# Fitting a minibinder to a collagen-like protein from Gillisia

A surface that mixes acidic and hydrophobic side chains poses a chemical problem: a binder must cover the nonpolar groups without stripping water from charges that it leaves unpaired. The site considered here, on a collagen-like protein from Gillisia, presented such a mixture across its strands and loops.

Target sequence: MKKIITLLFVSAFALTSCSDDGAVGPQGPQGPEGAPGPLGQVIDIVGDFTASNEYSLSLDFTEEGIEVFESDVVLVYLKTGEDGTADGAPVEVFRMLPQTYYIGDEVLQYNYDFTFFSVLIFLDGTVADFGTLDTSFRNNQVLRIVVVPAEFARTSGVDMSNMKAVINALDIEQKNIRKKKI

Starting helical minibinder: NELKIRYLKFFIRLIDEGRRNGEADVKWVRRLYIMVKLHLGKYTDLFNRIEAARNEFERKVAENKTAEEDQRASDEFLDKLRALLKEELRKQ

This is the structural model for those sequences.
Amino acid sequence: MKKIITLLFVSAFALTSCSDDGAVGPQGPQGPEGAPGPLGQVIDIVGDFTASNEYSLSLDFTEEGIEVFESDVVLVYLKTGEDGTADGAPVEVFRMLPQTYYIGDEVLQYNYDFTFFSVLIFLDGTVADFGTLDTSFRNNQVLRIVVVPAEFARTSGVDMSNMKAVINALDIEQKNIRKKKI
Amino acid sequence: NELKIRYLKFFIRLIDEGRRNGEADVKWVRRLYIMVKLHLGKYTDLFNRIEAARNEFERKVAENKTAEEDQRASDEFLDKLRALLKEELRKQ
Repeated sequence: MKKIITLLFVSAFALTSCSDDGAVGPQGPQGPEGAPGPLGQVIDIVGDFTASNEYSLSLDFTEEGIEVFESDVVLVYLKTGEDGTADGAPVEVFRMLPQTYYIGDEVLQYNYDFTFFSVLIFLDGTVADFGTLDTSFRNNQVLRIVVVPAEFARTSGVDMSNMKAVINALDIEQKNIRKKKI
Repeated sequence: NELKIRYLKFFIRLIDEGRRNGEADVKWVRRLYIMVKLHLGKYTDLFNRIEAARNEFERKVAENKTAEEDQRASDEFLDKLRALLKEELRKQ
């Protein structure tokens, strides 16, 4: 029960928002402005949640050449299935994190923290040993990471839980989304 | 290195915010460590000392029997981590 409340500490969003609370949080150095005209950046990661990685998948934005400002919002979507085929490839279905699953009397949650340096995606909940989960929850998991400018998040009117709407509003073509196996 | 300084300052702030908000339990500390390792792991001298502090923390958590003992272990690790980060920041 209390673990679910702790899970709501996905709070890289909340931490970013709470930074305004102090009014004094350091402004990160302003990097070069992003390329003229880009509305957002997207990358998919594919990996396994294992004991050796503490059931966490991470991406360093700097290593990937993804410029993230302190005001940006990071959204993460979990691939949950496929809905047919288009152009010879499966149509992937995504849902916005956090995603919560009930496994018997236990709770499994996919959640994430982010900074302007990185995103950390992790398993949490009441499950005592994630290694006992069916591998469909742990292996070959696809996470779509979307970096959204704060102005867009604030003004666009787009429902952030609707990944397709977000991707379309950012003018991103799905065929151009890079996948990184980690 | 400007990027190293940004990481050091960020993690110090994150520790302070997590403790102020009452959120710095064992799970939170473990997630913090993973992020610290991701960004500071390449600074070998600093990270060896961080890892030593983390190993002591995990040993204590493994032996603890109460939530209050767990919270004390978390606080002790965060005190050590914060001090190591501040010391490294002063060297810059």

All structures and effects on binding were computed, and none was tested by experiment. Each design was made from the current lead, initially the starting minibinder, and compared with it. Edits always refer to the binder.

## Design 1: R49K

Binder R49, in helix 3, had no lasting contact with the target. For the R49K variant, binding was expected to be on par with the current lead's. The edit conserved the positive charge, but the variant could not be placed reliably on the target. It was not kept.

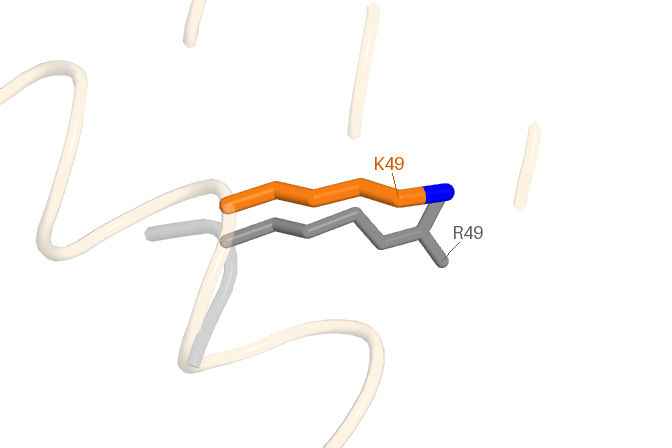
The R49K site, with no target residue near enough to draw (close-ups show the old side chain in gray, the new in orange and target residues in blue). Dashes in these pictures mark polar contacts in a single prediction; only those that persist from model to model count as bonds in the text.

## Design 2: F10Y+E23P

Binder F10, in helix 1, rested against target T115 and F117, while the binder's loop residue E23 grazed target F9. Following F10Y+E23P, the binder was predicted to bind less tightly, and both edits were dropped. The modelled arrangement was uncertain, so the loss could not be traced to either the added hydroxyl or the proline.

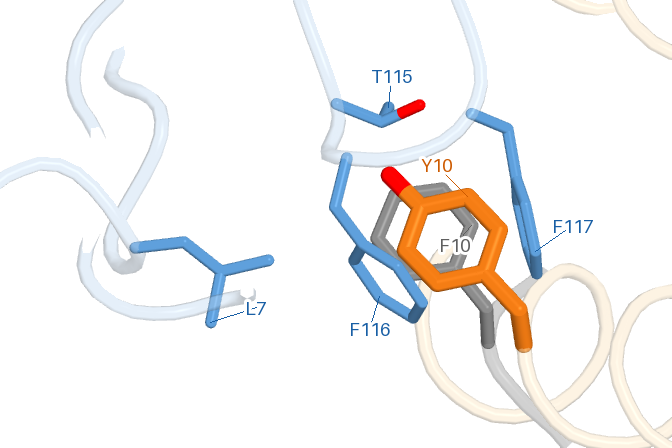
F10Y with target L7, T115, F116 and F117.

## Design 3: R6P

Binder R6, in helix 1, lay against target F117. With R6P in place, computed binding was about the same, and the current lead stood. Proline made no persistent target contact, suggesting that the arginine's packing contributed little. Proline usually disrupts helices, but may have been tolerated this near the start of the chain.

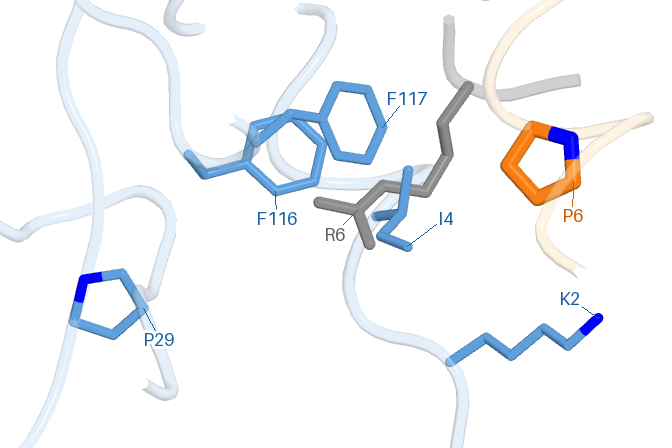
R6P with target K2, I4, P29, F116 and F117.

## Design 4: E23L

From its loop, binder E23 only brushed target F9. E23L made for an essentially unchanged binder in the prediction. The leucine met target L8, binder R31 and L32 gained packing against target F9, and binder M35 reached target S118. These extra contacts brought no evident advantage, and the edit was set aside.

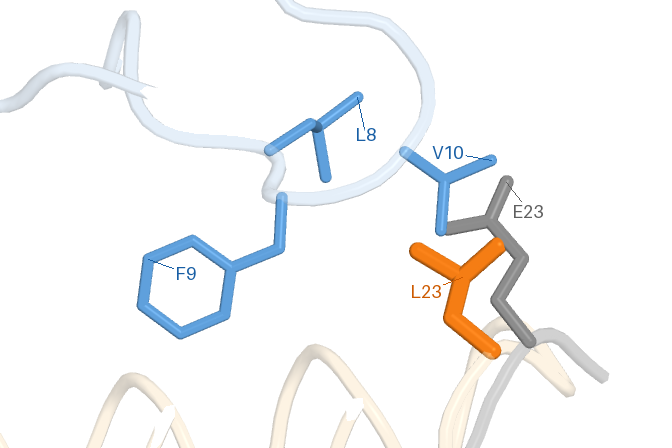
E23L with target L8, F9 and V10.

## Design 5: M35K+R54H

Binder M35, in helix 2, touched target L120, and binder R54, in helix 3, formed a salt bridge with target E54. Where M35K+R54H was made, predicted affinity climbed sharply, and this design became the current lead.

The binder shifted, with K35 retaining the contact with target L120 and adding a salt bridge to target D113, while H54 had no stable partner. Lysine plausibly suited this spot because its hydrocarbon stem can lie against a leucine while its charged tip reaches a carboxylate. Since the edits came together, however, neither could be given sole credit.

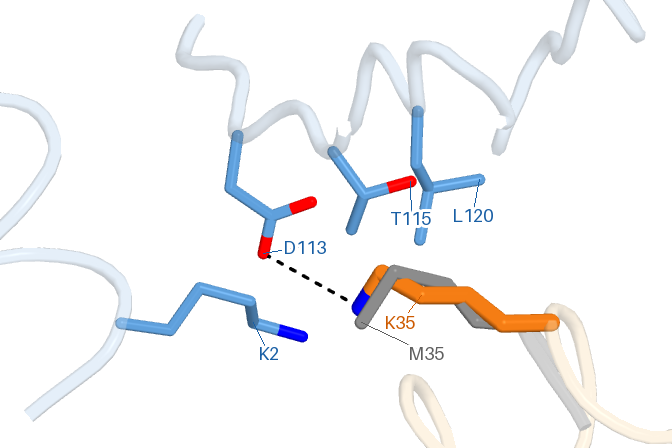
M35K with target K2, D113, T115 and L120.

## Design 6: F10Y

Binder F10 now nestled against target T115, F116 and F117. With F10Y, modelled binding got much worse, and the edit was discarded. Tyrosine kept only the contact with target T115, and the binder moved so that its E58 approached the like charge of target E54. The hydroxyl may have fitted poorly among nonpolar neighbours, with lost packing and charge repulsion both adding to the cost.

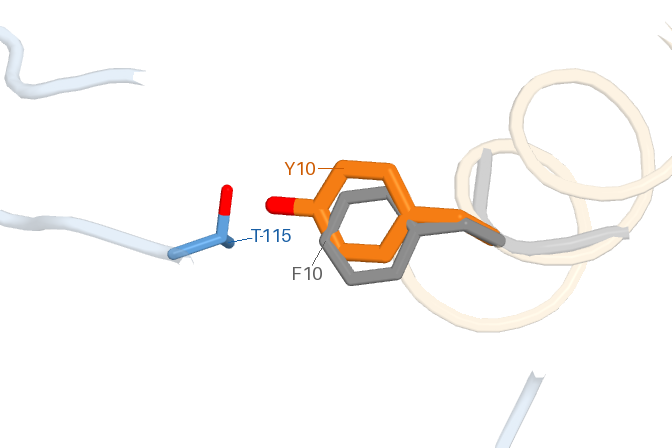
F10Y with target T115, the old binder superimposed on the new pose.

## Design 7: L46I

Binder L46, in helix 3, had no regular partner on the target. For the L46I variant, binding was expected to be stronger than the current lead's, and the edit was carried forward. Isoleucine likewise made no lasting target contact, although the binder settled differently. The contacts did not explain the gain.

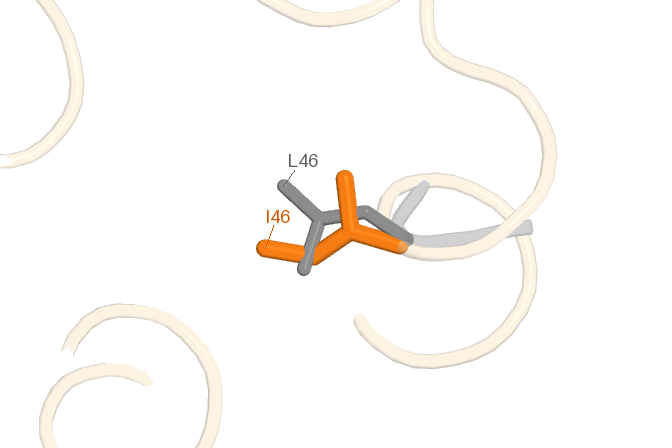
L46I, with the old binder superimposed on the new pose and no target residue near enough to draw.

## Design 8: L14W

Binder L14, in helix 1, did not consistently touch the target. Following L14W, the binder was predicted to bind far less tightly, so leucine stayed. Tryptophan reached target F13 and T115 in an altered pose. Its bulky ring may have won these contacts by displacing the binder from a more favorable position.

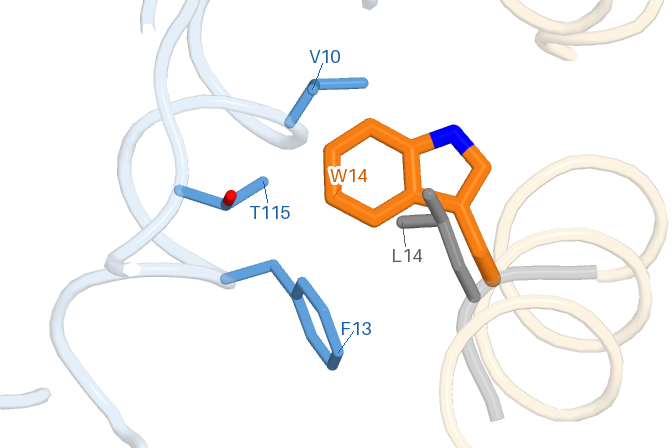
L14W with target V10, F13 and T115.

## Design 9: K35F

Binder K35 formed a salt bridge with target D113. With K35F in place, computed binding was much weaker, and lysine was retained. No dependable pose emerged. Phenylalanine cannot form a salt bridge, so the likely cost was an unpaired aspartate on the target, perhaps compounded by the ring's bulk.

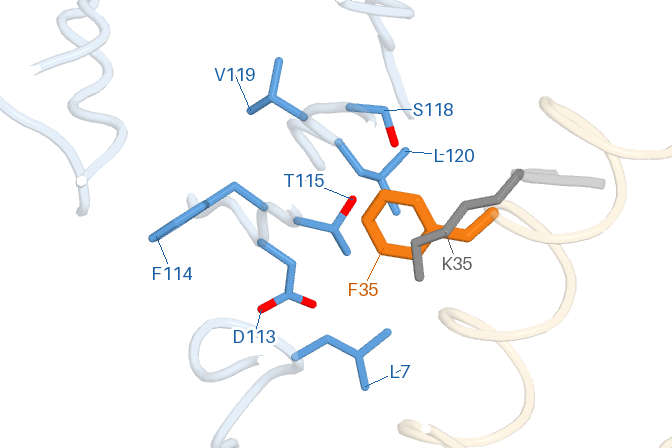
K35F with target residues including D113, F114, T115 and L120.

## Design 10: F10L

Binder F10 still lay against target T115, F116 and F117. F10L made for a better binder in the prediction and joined the current lead.

Leucine kept the contacts with target T115 and F117. As the pose adjusted, binder L14 met target T115 and binder K27 hydrogen-bonded to the backbone of target G125, while binder L38 left target D60. A smaller side chain that remained nonpolar probably let the helices seat better, whereas tyrosine had added both size and polarity.

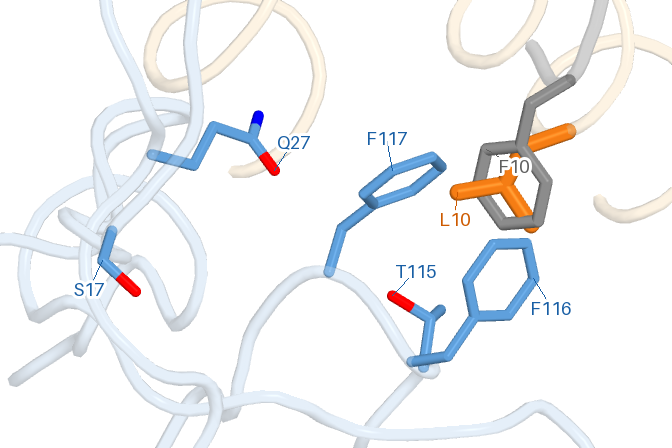
F10L with target S17, Q27, T115, F116 and F117.

## Design 11: R13E+R72K

Binder R13, in helix 1, formed a salt bridge with target E70, while binder R72, in helix 4, had no persistent target contact. Where R13E+R72K was made, predicted affinity slipped, and neither edit was kept. The binder moved, and neither new side chain engaged the target steadily. Losing the salt bridge through charge reversal was the likelier cause, though the edits were not tested separately.

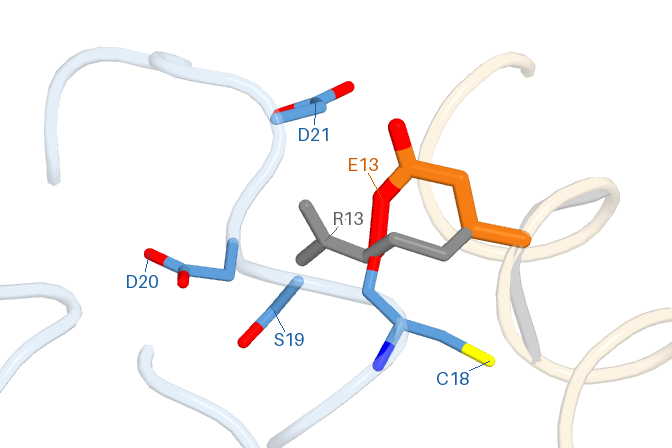
R13E with target C18, S19, D20 and D21, the old binder superimposed on the new pose.

## Design 12: K35W+H39T

In helix 2, binder K35 paired with target D113, while binder H39 hydrogen-bonded to target D60 and S118 and leaned against target D60 and F117. With K35W+H39T, modelled binding got much worse, and the current lead stood. The variant's placement was unreliable. Tryptophan removed a positive charge and threonine may have been too short to replace histidine, but their shares of the loss could not be separated.

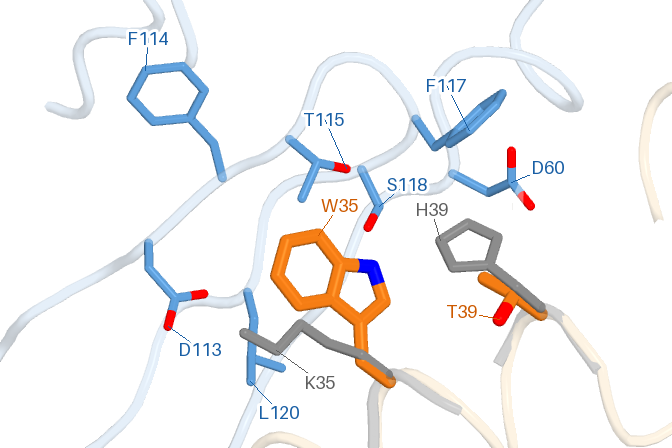
K35W+H39T superimposed on the earlier design's pose, with target residues including D60, D113, F117 and S118.

## Design 13: R31M

Binder R31, in helix 2, stretched across target L120 and F122 and formed a salt bridge with target D124. For the R31M variant, binding was expected to be far weaker than the current lead's, so arginine stayed. No clear binding arrangement was found. Methionine offered a flexible nonpolar chain without a charge, suggesting that packing alone was insufficient here.

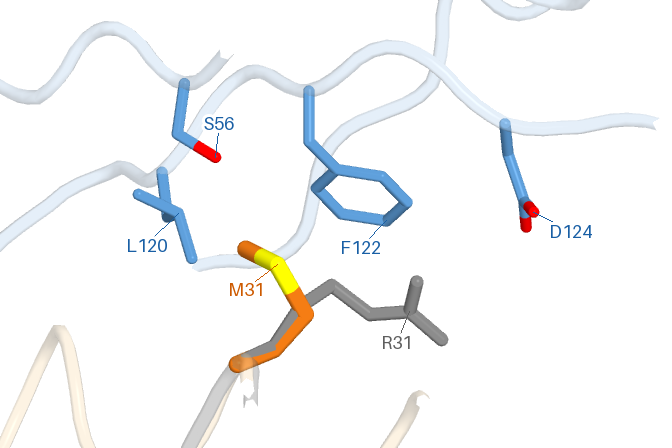
R31M superimposed on the earlier design's pose, with target S56, L120, F122 and D124.

## Design 14: G41S

Binder G41, in helix 2, made no sustained target contact. Following G41S, the binder was predicted to bind about as tightly as the current lead, and the edit was not adopted. Serine also lacked a steady partner. The pose changed and binder H39 lost its packing against target D60, apparently at little net cost.

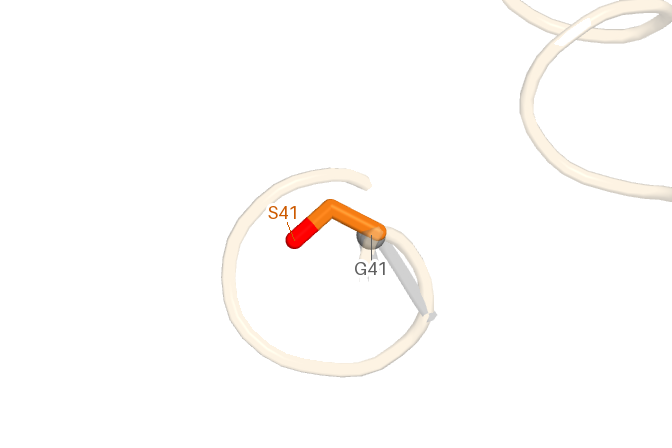
G41S, with the old binder superimposed on the new pose and no target residue near enough to draw.

## Design 15: L14K

Binder L14 had rested against target T115 since design 10. With L14K in place, computed binding was much weaker, and the edit was discarded. The complex could not be modelled with confidence. Lysine may have brought an unpaired charge into a space better suited to a modest nonpolar side chain.

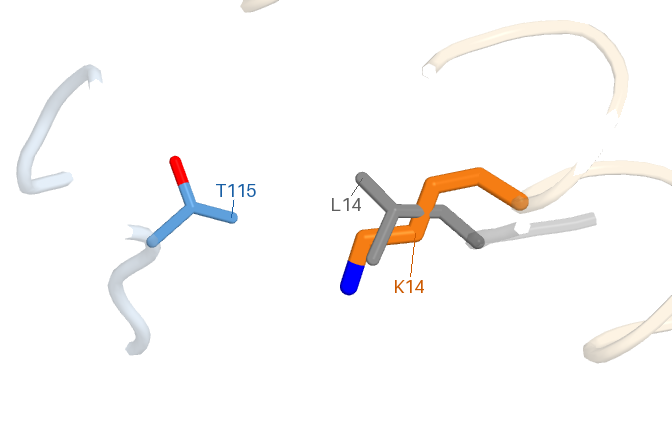
L14K with target T115.

## What this target wants from a binder

Design 10 was the best overall, carrying F10L+M35K+L46I+R54H. Its predicted binding was far better than the starting minibinder's, and its interface was modelled with confidence.

Final sequence: NELKIRYLKLFIRLIDEGRRNGEADVKWVRRLYIKVKLHLGKYTDIFNRIEAAHNEFERKVAENKTAEEDQRASDEFLDKLRALLKEELRKQ

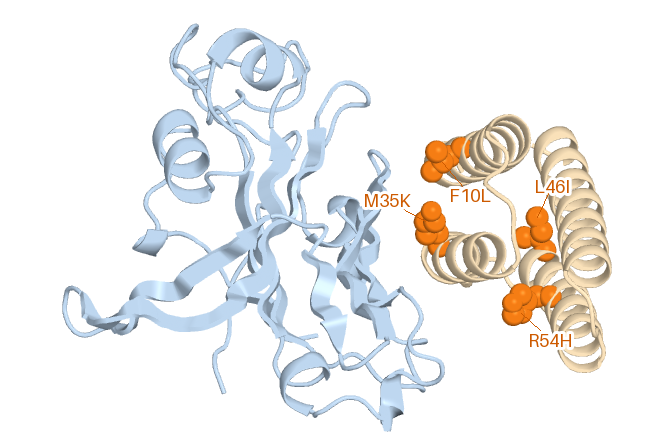
The final complex, with the target in pale blue, the binder in pale orange and side chains that differ from the start as orange spheres.

The predictions favored a largely nonpolar patch on helix 1. Binder L3, R6, Y7 and L10 gathered around target F117, although R6 appeared replaceable, and binder L10 and L14 covered target T115. Leucine was the best side chain tried at both positions 10 and 14.

Opposite the target's acids, the predictions favored long, positively charged side chains. Binder R13 paired with target E70, binder K27 and R31 with target D124, binder K35 with target D113, and binder K37 with target E54. Support was strongest for R31 and K35, where single uncharged replacements caused large predicted losses. Helix 2 also supplied I34, against target E54 and L120, and H39, hydrogen-bonded to target D60 and S118. Outside the interface, isoleucine was preferred at binder position 46 for reasons that remained unclear.

The predictions argued against tyrosine at binder position 10, bulk or positive charge at 14, loss of charge at 31, aromatic rings at 35 and, less certainly, an acid at 13. Overall, they favored matching each side chain's size and charge to its neighbours on the target over simply adding contacts.